Biochemist: The target is a bacterial Zn-ribbon domain-containing OB-fold protein, or possibly one domain of it: MNNAHALAGDPYVAAFPENLPFWEAAARGRLLLPRCADCGQAHWHPRAHCPYCRSEAVRWEEASGRGTIHACTVIRRPDSHCVLAYVQVEEGPLMMTNIIDAAPEDLHIGMAVRCDFRATAEGRHAPVFRPA

The starting binder is an antibody Fv: VH: EVQLQESGPSLVKPSQTLSLTCSVTGDSLTSDYWSWIRKFPGNKLEYMGYIKGSRKRRYHPSLKSRISITRDTSKNQHYLQLSSVTTEDTATYYCANGEREYWGEGTLVTVSA VL: DIVLTQSPATLSVTPGDSVSLSCRASQSADYNLHWYQQKSHESPRLLIKYAIFRASGIPSRFSGSGSGTDFTLSINSVETEDFGMYFCQQREAKGRTFGGGTKLEIK

Backbone model:
């Protein structure tokens, strides 16, 4: 279990301290999404206010982790590549993220994916997606 | 640095409307939240309400029928109006911005006949 | 609305002592609990945001902890400039309230 104080030392967490619950849940393999209690919509990237109705009545909700590829592209480098994608999650939002554990030729629009997490050097667990 | 300065009358009679102005100067703000807070004799703080952007307003329920928070973006000012004041509204009034990182100096308003 | 109860109401200490100030919420505020210092004749100053993050310029002797309903502000080795009032404030989704304050005074 990550210590909340260890997360507080991470510049990405400290820049958006309202997102601390997201990172704690991610360390336990749980995807949280912010949902507005006033308009009912979930959103991504997490913010302290709803981007649709500007309400501050935003609460964290555990997401299923299931989604489908909405769009993807391969970013190639001399000695590596990564798959950048927008994933349509069941709860509504599009998440810009990475697809792992799949050959680029096996990916297609509409493909079912599930959330997993990839540790960073700083100790965060960033959400990624893999074939379901 | 953001600097906030409250201005307005220091004495208001009961049943009148208290009107205060918050003037904002300094660097670009990190938040579009503009709040009013007051401190009563005895050191009790009350969050009165906020305005976000030009349209979103939230007020403390006990004040909702008497309070108005507005802004004039062309003047970098926002305003508090509190109607039908009583002696119980005597307090030091503060404006604040952000997650209350920037506070004005405060202005004492006394409600007395 | 969420009621915040601060304890103790007054805390008398000698410089160099380490102290903890309590803030208890009537309902969960998650991490959305913030700490302010107000010295005599000054405006409140934000110390801790979101329960555990020190605000810019705040000395490391100040730290916050807790979540949900039980929150603590700790001051390691109180200095003479630390005496004054301390307030907690919550900003959970539907309300914003302050606690009643703790006065930190010299023994």

Where do they meet?

Structural biologist: VL covers a largely nonpolar stretch of helix and loop from target Ala4 to Glu24. VH and CDR-L3 face polar loop residues, including Asp38, His49 and Glu56, plus Arg59 on a strand. Numbering is sequential along each chain; residues without VH or VL are the target's. All structures and binding outcomes here are computed, not measured.

Biochemist: What happens with VH p.Tyr33Asn plus VL p.Tyr50Ile, p.Phe53Gln and p.Lys94Tyr?

Structural biologist: Predicted binding is much weaker, so the start remains the incumbent, our running best. No reliable pose emerges. Before, VH Tyr33 hydrogen-bonded to Glu56, VL Tyr50 lay against Pro17 and Glu18, and VL Phe53 covered Ala8, Val13, Ala14, Pro17 and Leu20; VL Lys94 had no regular partner. Removing those aromatic rings together probably costs too much packing.

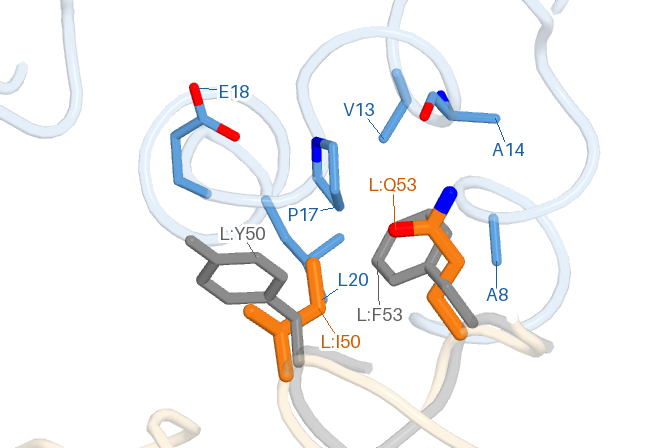
VL p.Phe53Gln and p.Tyr50Ile overlaid on the earlier pose near Val13, Pro17 and Leu20, with old side chains gray, new ones orange and target residues blue. The close-ups each come from a single predicted structure, whose polar contacts are dashed; the text counts only contacts that most of the models share.

Biochemist: And VH p.Gly53Asp with VL p.Arg96Lys?

Structural biologist: Predicted binding is stronger, making this the incumbent. In CDR-H2, VH Asp53 forms a salt bridge with Arg54 where glycine offered nothing, and VH Lys52 also packs there. In CDR-L3, VL Lys96 preserves the bridge to Glu56 and adds packing. Matching these charges plausibly outweighs the lost bridge between VL Glu92 and Arg59.

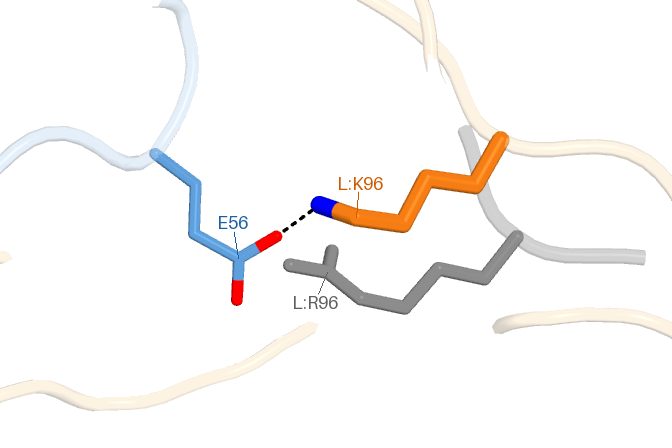
VL p.Arg96Lys beside Glu56.

Biochemist: What about VH p.Glu99Asp with VL p.Tyr31Phe, p.Tyr50Ile and p.Arg91Gly?

Structural biologist: Predicted binding is far weaker, and the incumbent stays. The placement becomes uncertain. Phenylalanine lacks the hydroxyl VL Tyr31 offered Glu24, glycine cannot replace VL Arg91's salt bridge to Glu56, and VL Tyr50's ring leaves Pro17. Any could matter; VH Glu99 had no consistent contact.

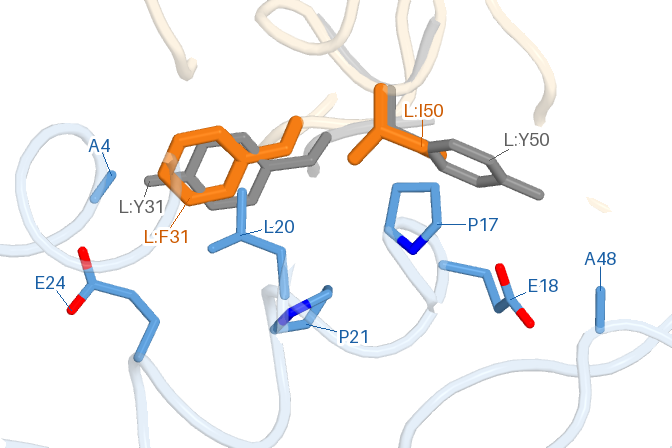
VL p.Tyr31Phe and p.Tyr50Ile near Pro17, Glu18, Leu20 and Glu24.

Biochemist: How does VH p.Arg100Leu fare with VL p.Glu92Tyr?

Structural biologist: It gives stronger predicted binding and becomes the incumbent. VL Glu92 only grazed Arg59; tyrosine packs against it, with a backbone hydrogen bond too. Aromatic rings often suit arginine's flat surface. In CDR-H3, VH Leu100 gives up a marginal contact with Glu56, which gains a hydrogen bond from VH Tyr50 and a salt bridge from VH Arg58. Either mutation could be responsible.

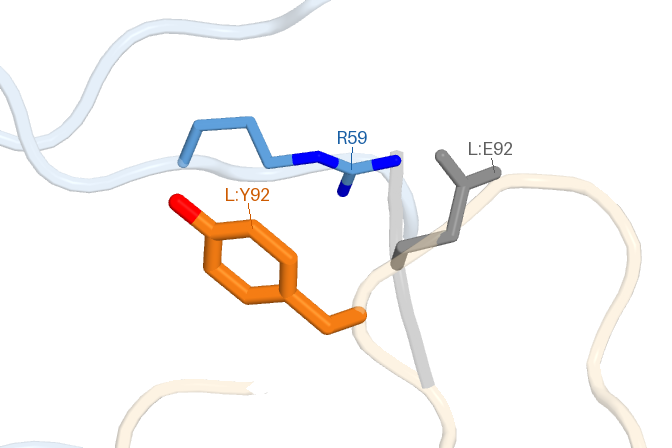
VL p.Glu92Tyr beside Arg59.

Biochemist: Suppose we add VH p.Glu99Gln and VL p.Tyr50Met?

Structural biologist: The prediction is weaker binding, so neither is kept. In CDR-L2, VL Met50 reaches Pro17 but loses Glu18, perhaps because a flexible chain covers less than a ring. VH Gln99 drops a faint contact with His49, and VH Arg58's bridge to Glu56 disappears.

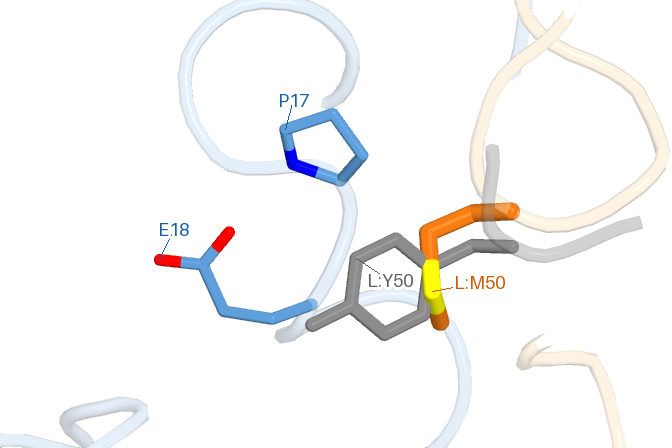
VL p.Tyr50Met beside Pro17 and Glu18.

Biochemist: And VH p.Tyr50Asp with VL p.Phe53Ile?

Structural biologist: Much weaker predicted binding leaves the incumbent in place. There is no dependable pose. Aspartate would put a negative charge where VH Tyr50 hydrogen-bonded to Glu56, and isoleucine, though hydrophobic, may not span VL Phe53's broad patch.

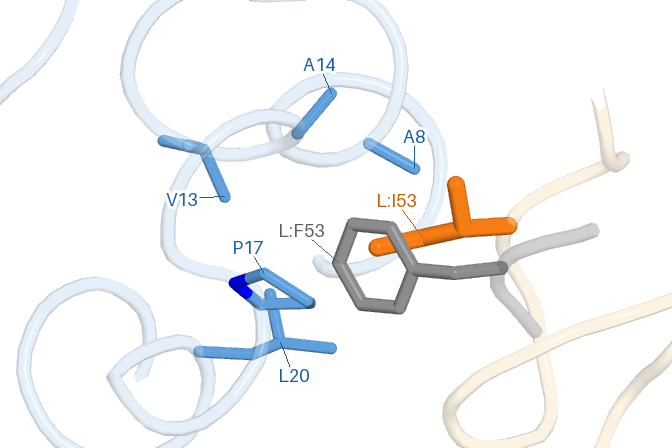
VL p.Phe53Ile among Ala8, Val13, Ala14, Pro17 and Leu20.

Biochemist: What do VL p.Ile52Phe and p.Lys96Tyr do?

Structural biologist: They make predicted binding far weaker and are dropped. Again the complex is uncertain. VL Ile52 fitted against Ala4, His5, Ala8 and Leu20, where phenylalanine might be too bulky, and tyrosine cannot supply VL Lys96's salt bridge to Glu56.

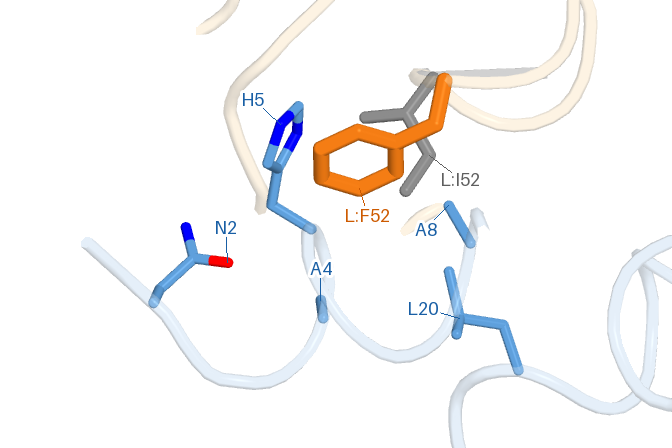
VL p.Ile52Phe near Ala4, His5, Ala8 and Leu20.

Biochemist: How about VH p.Asp32Ile, p.Lys52Ser and p.Ser54Asn with VL p.Ile52Leu?

Structural biologist: Predicted binding comes out stronger, and the incumbent takes all four. Previously idle positions engage: VH Ile32, in CDR-H1, packs against His49, and VH Asn54 against Arg54. VH Tyr33 gains packing with Arg54 and a hydrogen bond to Ser55's backbone. VH Ser52 just brushes Arg54, as lysine did, while VL Leu52 keeps its predecessor's contacts except His5. A closer fit around this loop may compensate for Glu56 losing its bonds to VH Tyr50 and VH Arg58.

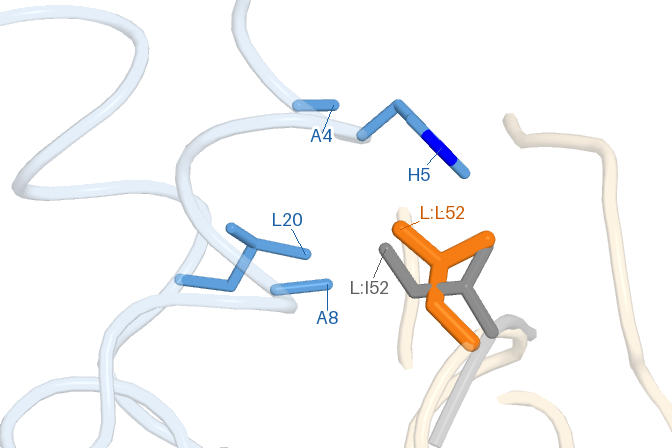
VL p.Ile52Leu near Ala4, His5, Ala8 and Leu20.

Biochemist: And VL p.Tyr31Val with p.Phe53Asp?

Structural biologist: This variant is predicted to bind far more weakly and is set aside. It has no trustworthy pose. In CDR-L1, valine lacks VL Tyr31's reach toward Ala4 and Leu20 and its hydrogen bond to Glu24. Aspartate would bury a charge on VL Phe53's nonpolar patch, which is probably costly.

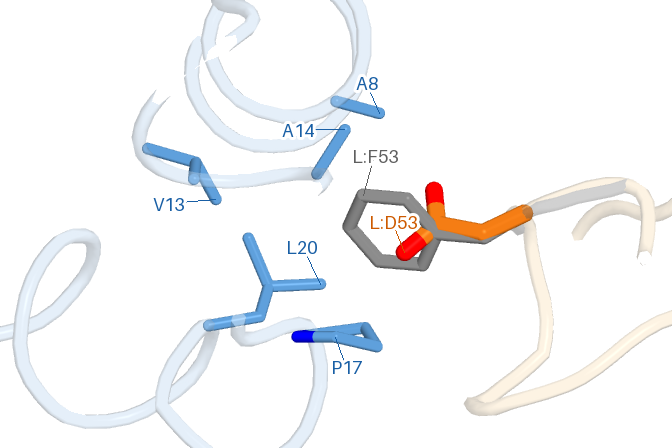
VL p.Phe53Asp overlaid on the earlier pose near Ala8, Val13, Ala14, Pro17 and Leu20.

Biochemist: What about VH p.Tyr33Leu with VL p.Lys94Arg?

Structural biologist: Predicted binding is about unchanged, so the incumbent holds. VH Leu33 retains packing with His49 and Glu56 but loses tyrosine's contacts with Arg54 and Ser55, backbone hydrogen bonds included. VL Arg94 keeps lysine's salt bridge to Asp38, though not its Ala57 contact. Those hydrogen bonds appear dispensable here, perhaps offset by VH Ser52 settling against Arg54.

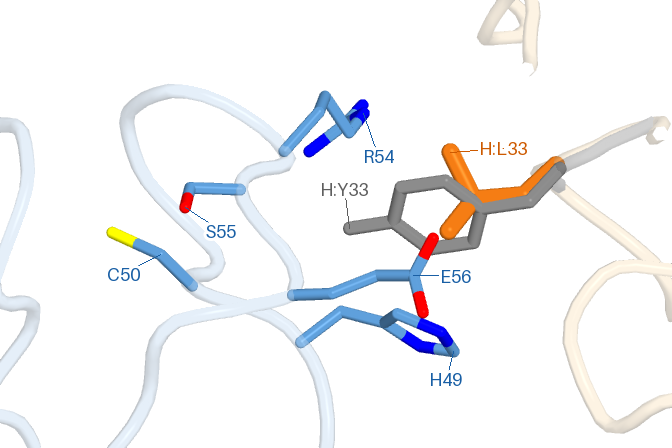
VH p.Tyr33Leu near His49, Arg54, Ser55 and Glu56.

Biochemist: And VH p.Ile32Val with p.Tyr50Ile?

Structural biologist: There is little difference in predicted binding, and neither is adopted. The shorter VH Val32 loses His49, while VH Ile50 packs against Glu56 as tyrosine did, suggesting a ring is optional there. Some contacts with Ser55 also lapse without evident cost.

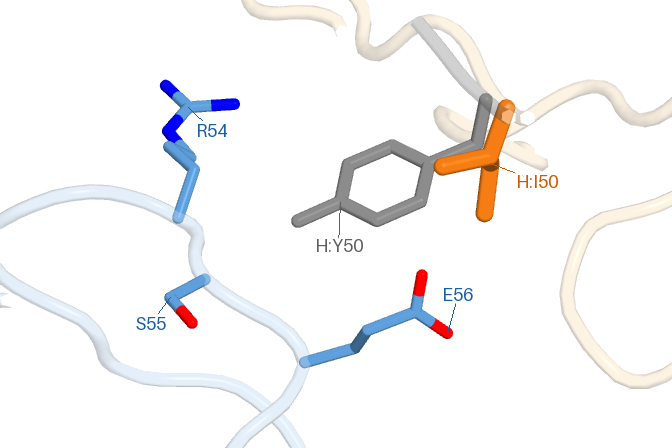
VH p.Tyr50Ile near Arg54, Ser55 and Glu56.

Biochemist: Where do VL p.Tyr31Leu and p.Leu52Arg lead?

Structural biologist: To much weaker predicted binding, so we keep the incumbent. VL Leu31 touches Leu20 and Pro21 but loses Ala4 and the Glu24 hydrogen bond. VL Arg52 abandons Ala4 and Ala8, merely skimming Leu20 and Glu24. A long, charged side chain seems ill suited to that nonpolar surface, though both mutations remove contacts.

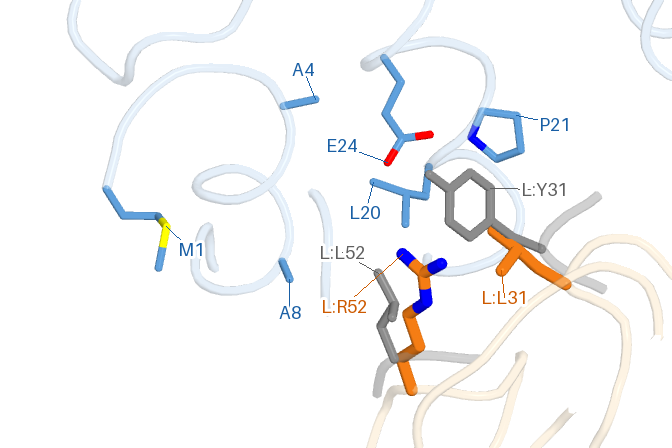
VL p.Tyr31Leu and p.Leu52Arg near Ala4, Ala8, Leu20, Pro21 and Glu24.

Biochemist: What if VL p.Asp30Phe accompanies p.Lys94Arg?

Structural biologist: Predicted binding stays level, and the incumbent remains. VL Phe30 packs against Pro21 and Trp60, which aspartate hardly reached. VL Arg94 keeps the Asp38 bridge and hydrogen-bonds to Ala37's backbone, but approaches the likewise positive Arg59. Repulsion might cancel the gains, or the added contacts may be worth little.

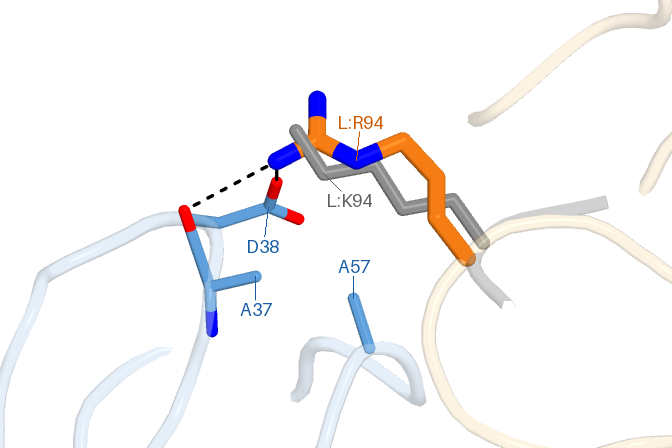
VL p.Lys94Arg near Ala37, Asp38 and Ala57.

Biochemist: And VH p.Tyr33Arg with VL p.Tyr50Glu?

Structural biologist: Binding is predicted to be far weaker, so both are discarded. VH Arg33 gains a salt bridge to Glu56 but surrenders His49, Arg54 and Ser55. VL Glu50 still meets Pro17 and Glu18, but sets acid beside acid. Since a variant with VH Leu33 was tolerated, I suspect the new charges or the lost VL ring.

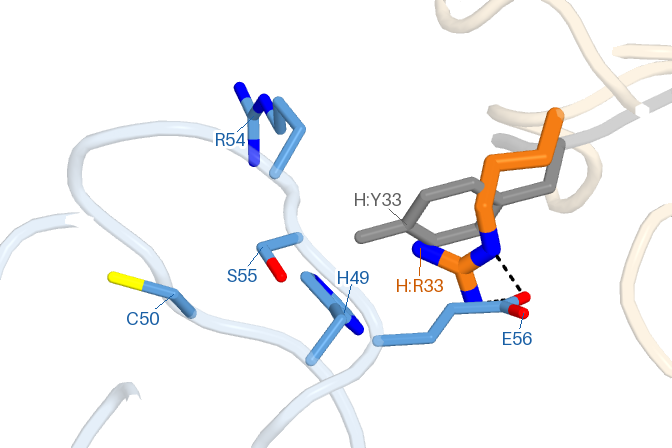
VH p.Tyr33Arg near His49, Arg54, Ser55 and Glu56.

Biochemist: How does VH p.Tyr50His do with VL p.Tyr50Asp?

Structural biologist: Predicted binding is much weaker; the incumbent stands. The pose shifts: VH His50 loses Glu56, VL Asp50 leaves Pro17 and Glu18 for Trp60, and VH contacts with His49, Arg54 and Ser55 go. New ones, including a salt bridge from VL Asp30 to Arg30, apparently cannot compensate. Repulsion from Glu18 may contribute.

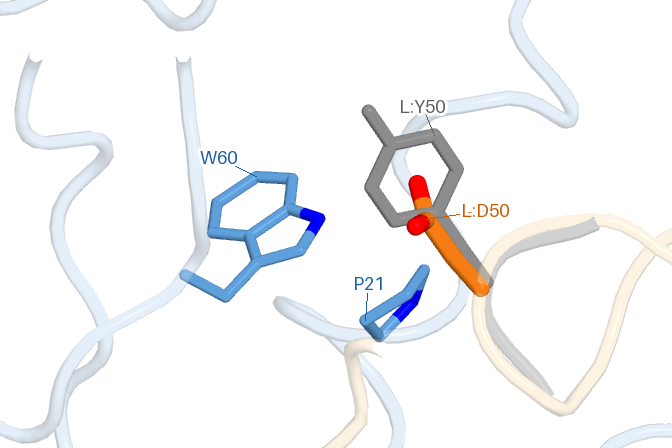
VL p.Tyr50Asp near Pro21 and Trp60, with the old binder overlaid on the new pose.

Biochemist: What about VH p.Arg58Phe with VL p.Asp30Thr?

Structural biologist: Stronger predicted binding makes this the incumbent. Neither new residue contacts the target consistently: VH Phe58 forfeits a salt bridge to Asp38, and VL Thr30 loses slight contacts with Pro21 and Trp60. VH Lys56 gains packing against Arg54, but several other contacts fade. The contacts don't explain this gain.

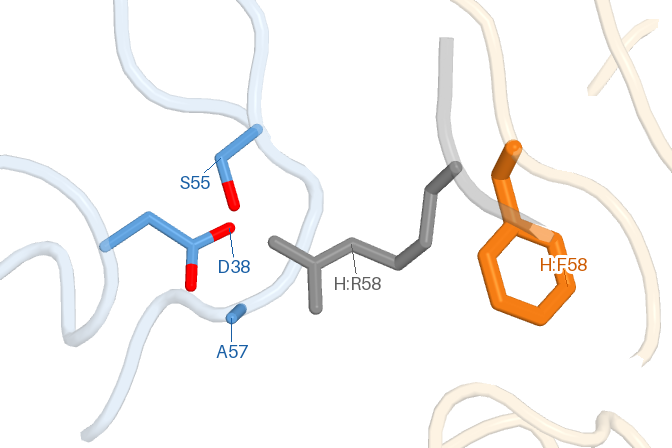
VH p.Arg58Phe near Asp38, Ser55 and Ala57.

Biochemist: Which design is best overall?

Structural biologist: That one, with a confidently modelled interface and far stronger predicted binding than the start. It carries VH p.Asp32Ile, p.Lys52Ser, p.Gly53Asp, p.Ser54Asn, p.Arg58Phe and p.Arg100Leu, with VL p.Asp30Thr, p.Ile52Leu, p.Glu92Tyr and p.Arg96Lys.

Its sequence is: VH: EVQLQESGPSLVKPSQTLSLTCSVTGDSLTSIYWSWIRKFPGNKLEYMGYISDNRKRFYHPSLKSRISITRDTSKNQHYLQLSSVTTEDTATYYCANGELEYWGEGTLVTVSA VL: DIVLTQSPATLSVTPGDSVSLSCRASQSATYNLHWYQQKSHESPRLLIKYALFRASGIPSRFSGSGSGTDFTLSINSVETEDFGMYFCQQRYAKGKTFGGGTKLEIK

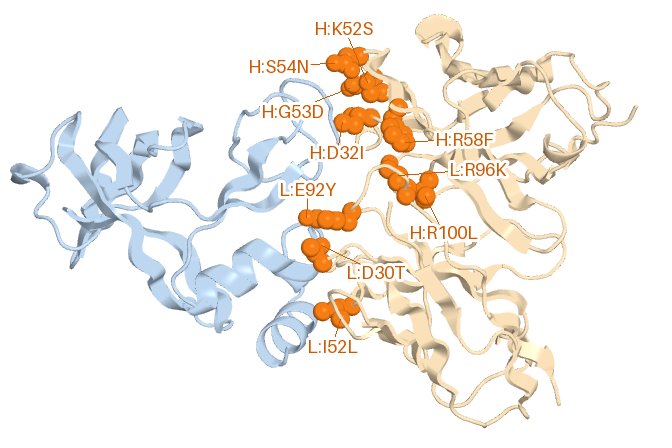
The final complex, with the target pale blue, the binder pale orange and side chains that differ from the start as orange spheres.

Biochemist: So what does this target want?

Structural biologist: Mutations always came in groups, so individual roles are inferred. On the nonpolar face, the predictions favor VL Tyr31 reaching Leu20 and Glu24, VL Tyr50 over Pro17 and Glu18, and VL Phe53 across the patch around Val13. Every variant replacing any of these had weaker predicted binding. VL position 52 suits leucine or isoleucine against Ala4 and Ala8.

On the polar side, they favor complementary charges with close packing: VH Asp53 and VH Asn54 at Arg54, VL Lys96 at Glu56, lysine or arginine at VL 94 for Asp38, and VL Tyr92 against Arg59. VH positions 32, 33 and 50, facing His49 and Glu56, tolerate some aliphatic replacements.

They argue against stripping those VL rings, putting charges on the nonpolar face, placing acids beside Glu18 or Glu56, and trading broad packing for a lone salt bridge.